Researcher: Which surface does this nanobody cover? The target is a bacterial phosphotransferase system HPr-related protein.

Its sequence is: MNAEERSAGESTSKPSLVVSEVLVQNKLGIHARPAAMFVKIANRYESDIRVEKDGEEVNGKSIMGVMLLAASKGSKLKITAVGRDAKEAVEALVKLVNTKFGEDS

The starting nanobody is: EVQLLESGGGEVQPGGSLRLSCAASGFTFSSYYMSWYRQAPGKQREWVSVITTGGTTQYAESVKGRFTISRDNAKNTLYLQMSSLRAEDTAVYYCVRINPRLGGQPTEGNNYWGQGTLVTVKP

The predicted pose of the binder on its target:
């Protein structure tokens, strides 16, 4: 199986736009550990990923960018992904946020 | 009620330019991400560009460097400046108000769509 045939037979969806809102639910919000986890997951995907809080937009693949949001518990985030795997990227990131970044509270 | 009314479509030669406009009413325009999509005859619709409430823009790779999305919140108007047009850009172009998905509960993706404006790039 060669790359050209796999690429044609595995053709990804056309680039798409997915936008989702999610609430930060963990007690400490997005500090260094949640930011690192977010960025690690975001970097698994080809899509461009941006995160917005209160009109402030950052690169979702940059730990410094995600840290700059200073998102506390209760913050509403808007996650935007653009690319062939945008749906999968957003679903993974929304799951991470909804499961409180693996934190108990 | 929400209305999105596109205009500015027409026939153009390859390499030409057009500016599309979308007049929005019935909602707080400045509070929504706005987007352009297009649909060529016999093909599925495809995303072209998006502009956030803060003015950040993103583009499909096929149009980067040729198309510019912009908005004028005072006039409730979305724009698409198209240049260096190619035959593959022939399509109906739709103005779209983006309705974000909510949390982990999918919302069926009911963005609001205009009626579209036809752009024809002659071979």
């Amino acid at each position: 199986m060669n790359a050209e045939e796999r690429s044609a037979g595995e053709s990804t969806s056309k680039p798409s736009l997915v936008v989702s809102e999610v609430l930060v639910q963990n007690k400490l919000g997005i500090h260094a550990r949640p930011a690192a986890m977010f960025v690690k997951i975001a970097n698994r995907y080809e899509s461009d990923i941006r995160v917005e809080k209160d009109g402030e937009e950052v690169n979702g693949k940059s730990i410094m960018g995600v840290m700059l949001l200073a998102a506390s518990k209760g913050s509403k985030l808007k996650i935007t992904a653009v690319g062939r795997d945008a749906k999968e990227a957003v679903e993974a990131l929304v799951k991470l946020v909804n499961t409180k970044f693996g934190e108990d509270s | 009620e929400v209305q999105l009314l596109e205009s500015g479509g027409g026939e153009v030669q390859p390499g030409g330019s057009l500016r599309l406009s979308c007049a929005a009413s019935g909602f707080t325009f400045s509070s929504y991400y706005m987007s352009w999509y297009r649909q060529a005859p016999g093909k599925q619709r495809e995303w072209v560009s998006v502009i956030t409430t803060g003015g950040t823009t993103q583009y499909a790779e096929s149009v980067k460097g040729r198309f510019t999305i912009s908005r004028d919140n005072a006039k409730n108007t979305l724009y698409l400046q198209m240049s260096s047009l190619r035959a593959e850009d022939t399509a109906v172009y739709y103005c779209v108000r983006i309705n974000p998905r909510l949390g982990g509960q999918p919302t069926e993706g009911n963005n609001y769509w205009g009626q579209g404006t036809l752009v024809t790039v002659k071979p």

Modeller: It covers a face made mostly of strands, where the target's hydrophobic L17, V19 and V82 lie among charged residues such as E21, E52, E57 and K78. The binder's CDR3 pairs its backbone with that of target V19 and E21, while CDR1, CDR2 and part of the framework contribute side chains. Every structure and outcome here comes from prediction, with no measurement of binding behind it. Numbering runs sequentially along each chain and follows no antibody scheme.

Researcher: With the starting nanobody as the working design, what does Y33→L/V50→I/L102→I do?

Modeller: It is predicted to weaken binding greatly. In the working design, Y33 in CDR1 lies against target V19, E52 and K78 and hydrogen bonds to E52. V50 in CDR2 meets target L17, and L102 in CDR3 meets target E21. The variant cannot be placed reliably, and no single change can be blamed.

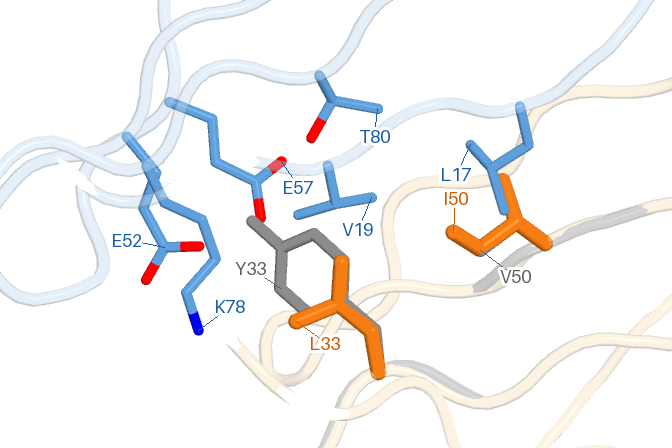
Y33→L and V50→I are overlaid on the working design's pose near target L17, V19 and E52, with old side chains gray, new ones orange and target residues blue. Only one of the repeated predictions is pictured each time, with dashes for its possible hydrogen bonds; some don't hold up in repeat predictions, and the text doesn't count them.

Researcher: What about S31→D/Y33→A/R101→T?

Modeller: Predicted affinity decreases sharply. In CDR1, D31 gains a backbone hydrogen bond to target K78, but alanine loses the tyrosine's contacts. In CDR3, T101 keeps the backbone pairing and adds a hydrogen bond to target S20. The missing ring is the likeliest cause, though it is not isolated here.

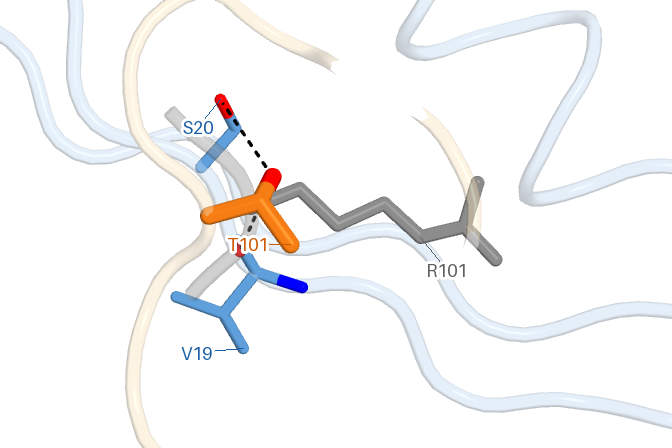
R101→T is shown near target V19 and S20, with the old binder laid onto the new pose.

Researcher: And Y33→S alone?

Modeller: That change is predicted to be very harmful. Serine makes no lasting contact with target V19, E52 or K78, and the binder shifts. New contacts from binder S31 to target K78 and binder W47 to target P15 do not compensate. Serine keeps a hydroxyl but is presumably too short to reach this patch.

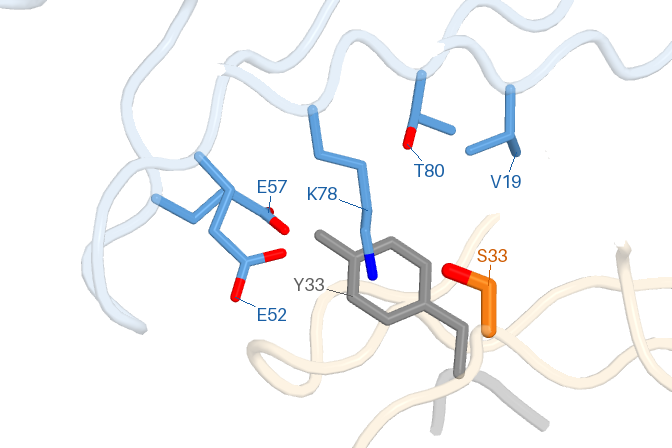
Y33→S is shown with target V19, E52 and K78.

Researcher: How does S35→R fare?

Modeller: This variant is expected to be a much weaker binder. S35 in CDR1 only grazes target L17, and with arginine there is no dependable model of the complex. A long, charged side chain may fit poorly beside that hydrophobic residue.

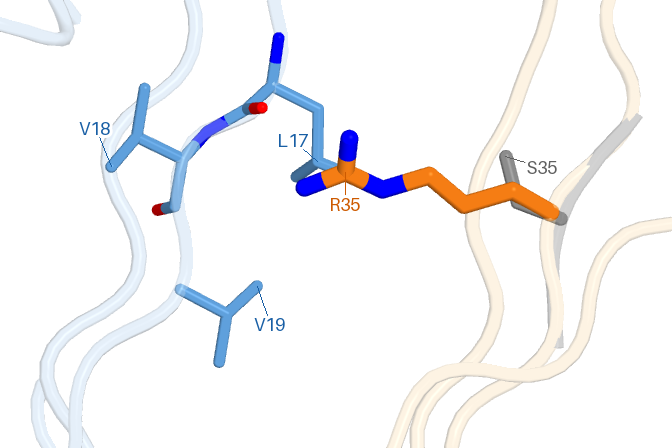
S35→R is overlaid on the working design's pose near target L17, V18 and V19.

Researcher: What happens with Y33→I?

Modeller: Predicted affinity decreases, though less severely than with serine. Isoleucine still rests against target V19 and K78 but loses both the packing and the hydrogen bond with target E52. Hydrophobic bulk seems to do part of the tyrosine's job.

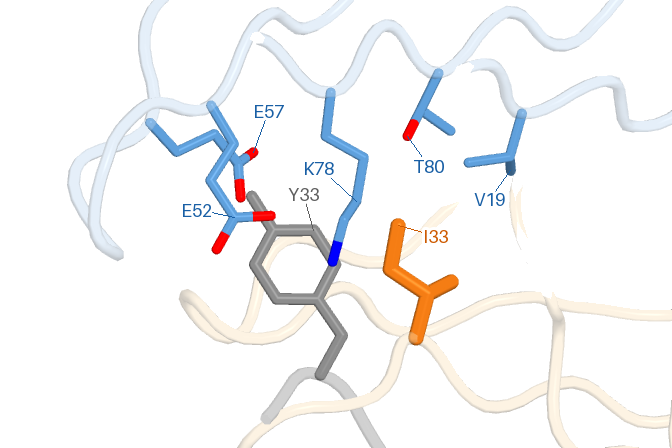
Y33→I is shown beside target V19, E52 and K78.

Researcher: And T53→V/Q58→E/G103→R?

Modeller: Together they are predicted to weaken binding severely. In the working design's CDR2, T53 lightly brushes target E52 and Q58 contacts target V82, while G103 in CDR3 pairs with the backbone of target E21. The variant's placement is uncertain. Arginine could disturb that pairing, or glutamate could be unwelcome near the target's acidic residues, but neither idea is tested separately.

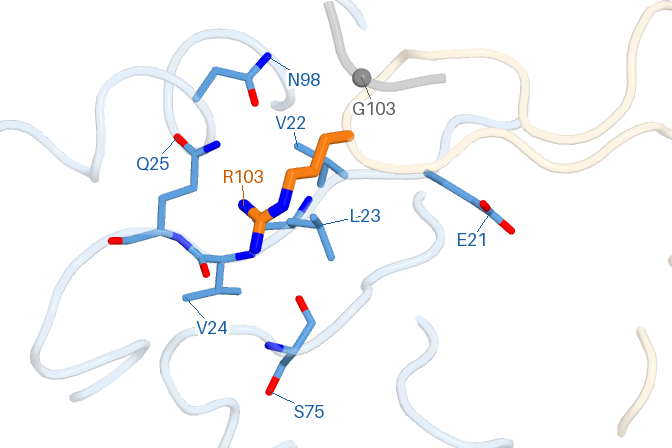
G103→R is overlaid on the working design's pose near target E21, V22 and L23.

Researcher: What does S35→V/T56→Y/P100→N give?

Modeller: A large decrease in predicted affinity, with no trustworthy bound arrangement. Before the changes, S35 skims target L17, T56 in CDR2 hydrogen bonds to target E57, and P100 in CDR3 nestles against target V19, S20, E21 and K78. Proline may also hold the loop in shape for backbone pairing, though its share of the loss is unknown.

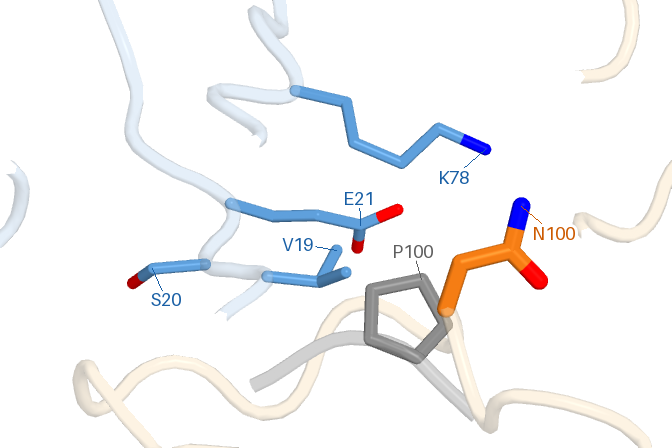
P100→N is shown with target V19, S20, E21 and K78.

Researcher: How about Y33→A/T53→S/R101→T?

Modeller: It is expected to be a far weaker binder. The pose moves, S53 makes only glancing contact with target E52 and K78, and T101 preserves the backbone pairing with target V19 and E21. A33 again loses the tyrosine's contacts, consistent with a small residue leaving that patch uncovered.

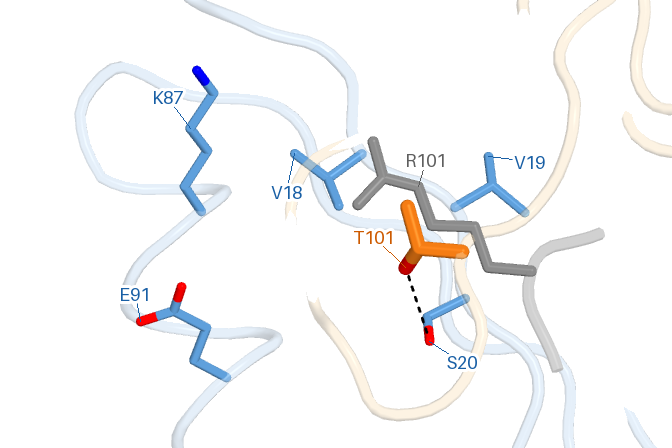
R101→T is shown near target V18, V19 and S20.

Researcher: What does Q58→F do?

Modeller: It is predicted to strengthen binding, and this variant becomes the working design. Phenylalanine keeps glutamine's contact with target V82 and adds target R50. An aromatic ring can lie against both a valine and the flat end of an arginine, which plausibly explains the gain. Elsewhere, binder L102 picks up target V22 and K76, while binder R101 loses its backbone hydrogen bond to target S20.

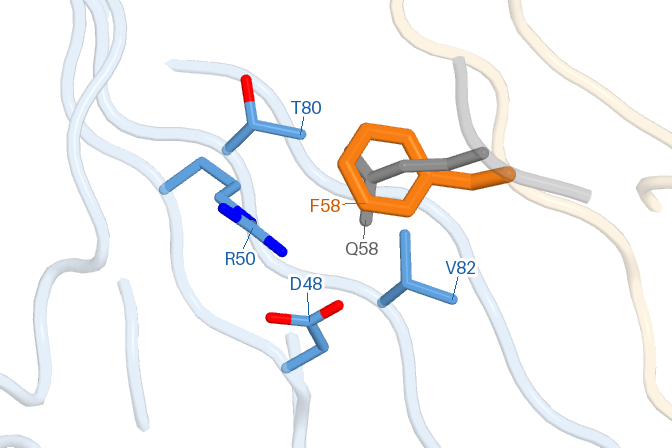
Q58→F is shown with target D48, R50, T80 and V82.

Researcher: With F58 in place, what about Y33→F/G104→D/G109→A?

Modeller: The combination is predicted to be very harmful, and its position on the target is unresolved. Phenylalanine lacks the hydroxyl for bonding to target E52. In the working design's CDR3, G104 only skims target S20 and G109 has no stable contact. Those glycines might permit a loop shape that other residues resist, but the causes cannot be separated.

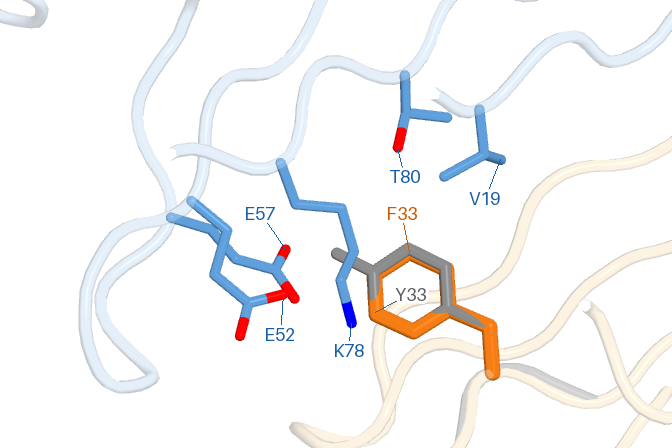
Y33→F is overlaid on the working design's pose near target V19, E52 and K78.

Researcher: And Y33→I on this background?

Modeller: Here it is predicted to be harmless, but brings no clear gain and is not kept. Isoleucine again holds target V19 and K78 and lets go of E52. This time binder T53 gains a hydrogen bond to target E52, and binder F58 reaches target D48. Those additions may explain why a change that is costly in the starting design is tolerated now.

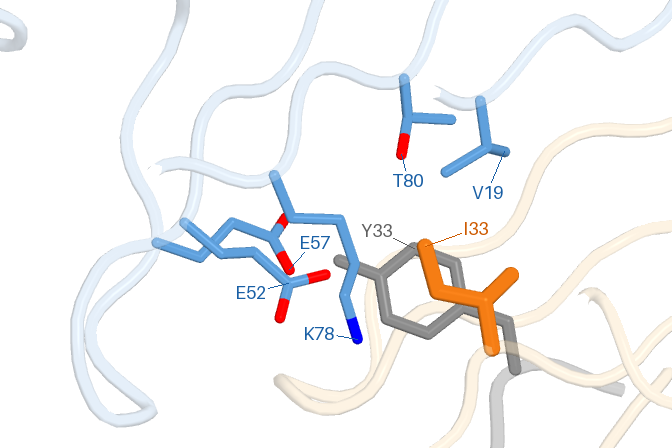
Y33→I is shown among target V19, E52 and K78.

Researcher: What comes of Y33→W/I98→L/P106→E?

Modeller: Predicted affinity decreases steeply, and no convincing complex emerges. In the working design's CDR3, I98 sits against target L17 and V19, and P106 against target V18, V90 and E91. Tryptophan could crowd the tyrosine's site, leucine could fit differently, and glutamate could repel target E91. Any of these might contribute.

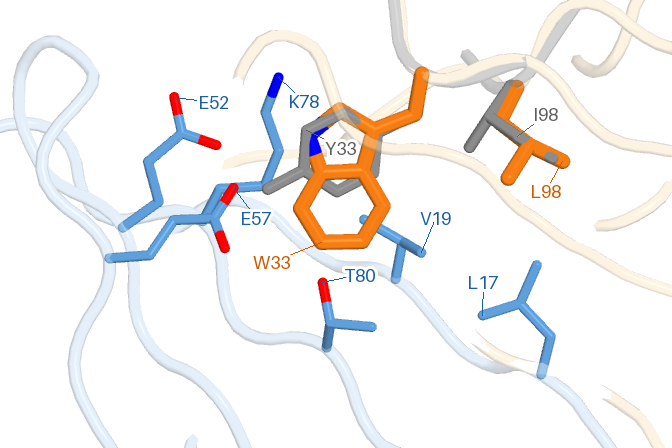
Y33→W and I98→L are overlaid on the working design's pose near target L17, V19 and K78.

Researcher: And Y33→F/L102→E/G109→S?

Modeller: That variant is expected to be a much weaker binder. F33 retains the ring's packing but loses the hydrogen bond to target E52, which binder T53 now bonds to. Where L102 contacts target E21, V22, L23 and K76, E102 scarcely reaches E21, perhaps because like charges repel. Binder T52 also loses its hold on target E57, and S109 has no lasting contact. The cost may therefore be spread over several sites.

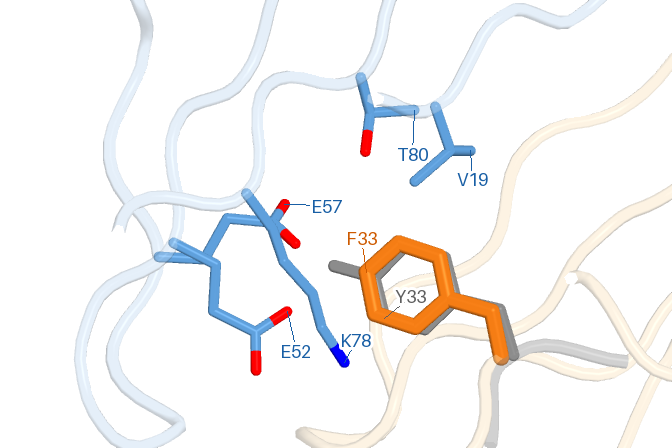
Y33→F is shown with target V19, E52, E57 and K78.

Researcher: What about Q105→S?

Modeller: Predicted affinity is essentially unchanged, so the working design keeps Q105. This CDR3 glutamine only brushes target E91, and serine loses that touch. The pose shifts, with binder R101 gaining backbone hydrogen bonds and L102 losing some packing, apparently an even trade.

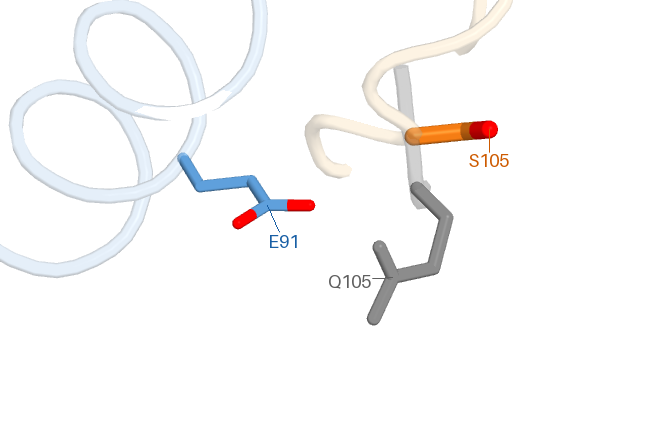
Q105→S is shown beside target E91.

Researcher: How does P106→I fare?

Modeller: It is predicted to weaken binding greatly. Proline lies against target V18, V90 and E91, whereas the isoleucine variant has no reliable placement. Since isoleucine is also hydrophobic, the proline's compact shape or its restraint on the backbone probably matters.

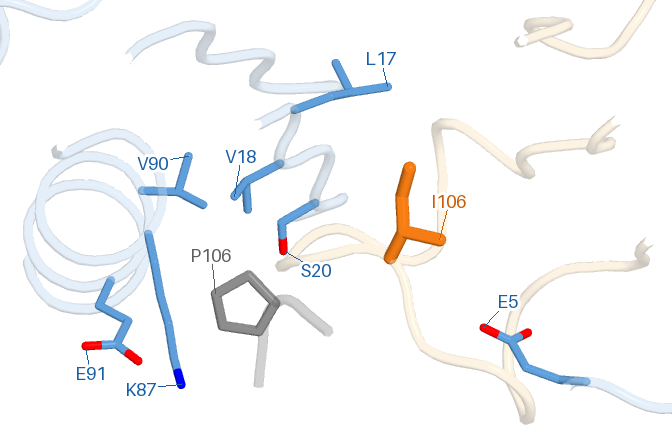
P106→I is overlaid on the working design's pose near target V18, V90 and E91.

Researcher: And N111→W?

Modeller: This change is predicted to be very harmful. N111 in CDR3 has no persistent contact with the target, yet tryptophan leaves the binding mode uncertain. The contacts do not explain the loss.

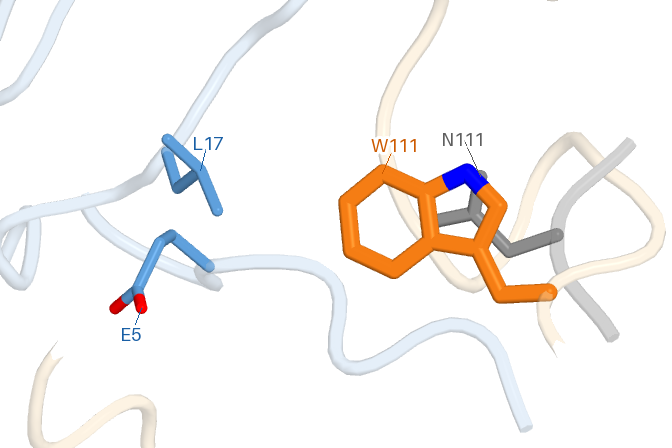
N111→W is shown near target E5 and L17.

Researcher: What does Y33→I/G54→R/L102→H do?

Modeller: Predicted affinity increases, and all three changes enter the working design. In CDR2, G54 hardly reaches target E57, whereas R54 lies along target G55 and E57 and hydrogen bonds to the G55 backbone. A long, positive side chain plausibly suits that acidic edge.

I33 keeps target V19 and K78, while binder T53 takes over packing and hydrogen bonding with target E52. H102 gives up leucine's packing and only grazes target S20 and E21. As the pose shifts, binder W47 gains target P15 and binder P106 loses target V90. Arginine is a tempting explanation for the gain, but no variant isolates it.

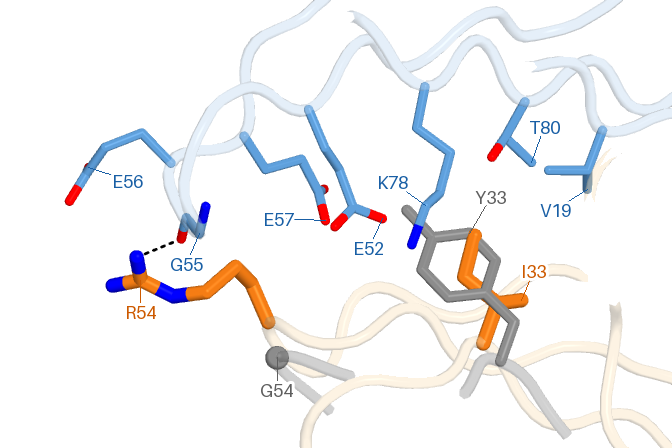
Y33→I and G54→R are shown with target V19, E52, G55, E57 and K78.

Researcher: What does N111→W do in this working design?

Modeller: Again the variant is expected to be a far weaker binder. Unlike asparagine, tryptophan makes a faint contact with target L17, while binder T53 loses its packing against target E52. These small differences hardly account for so large a loss, so the bulky ring may be disturbing CDR3 itself.

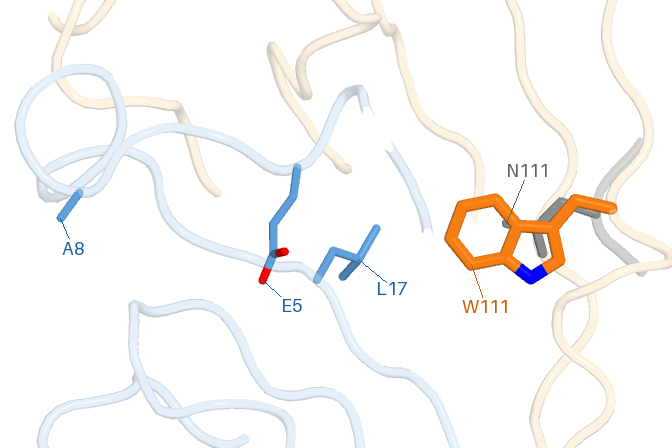
N111→W is shown with target E5, A8 and L17.

Researcher: Which design comes out best overall?

Modeller: The one carrying Y33→I/G54→R/Q58→F/L102→H. It is expected to be a stronger binder than the starting nanobody, and its interface is predicted with confidence.

Its sequence is: EVQLLESGGGEVQPGGSLRLSCAASGFTFSSYIMSWYRQAPGKQREWVSVITTRGTTFYAESVKGRFTISRDNAKNTLYLQMSSLRAEDTAVYYCVRINPRHGGQPTEGNNYWGQGTLVTVKP

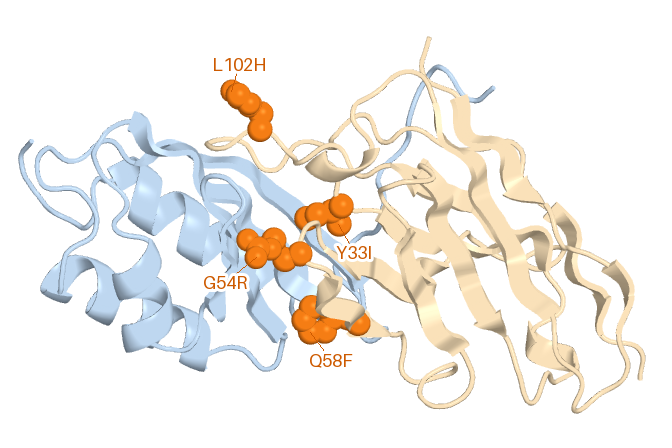
The whole final complex is shown with the target pale blue, the binder pale orange and the side chains that differ from the start as orange spheres.

Researcher: So what does this target want from a binder?

Modeller: The predictions favor hydrophobic cover for target L17, V19 and V82, supplied by binder W47, V50, I98 and P100 along with positions 33 and 58. Phenylalanine at 58, lying against target D48, R50 and V82, is the only change predicted to help on its own. Position 33 needs enough bulk to reach target V19 and K78. Tyrosine serves, and isoleucine matches it in a background where F58 is present and T53 bonds to target E52.

Around that core, the favored design offers polar partners: binder T52 and T56 hydrogen bond to target E57, R54 reaches target G55, and framework E46 forms a salt bridge with target K14. In CDR3, R101 and G103 pair with the target's strand at V19 and E21 through their backbones, so loop shape probably matters there.

The predictions argue against a small residue at binder position 33, arginine at 35, isoleucine in place of P106 and tryptophan at 111. Acidic residues at 58, 102, 104 or 106, and replacements of P100 or the CDR3 glycines, also deserve caution, although those appear only alongside other changes.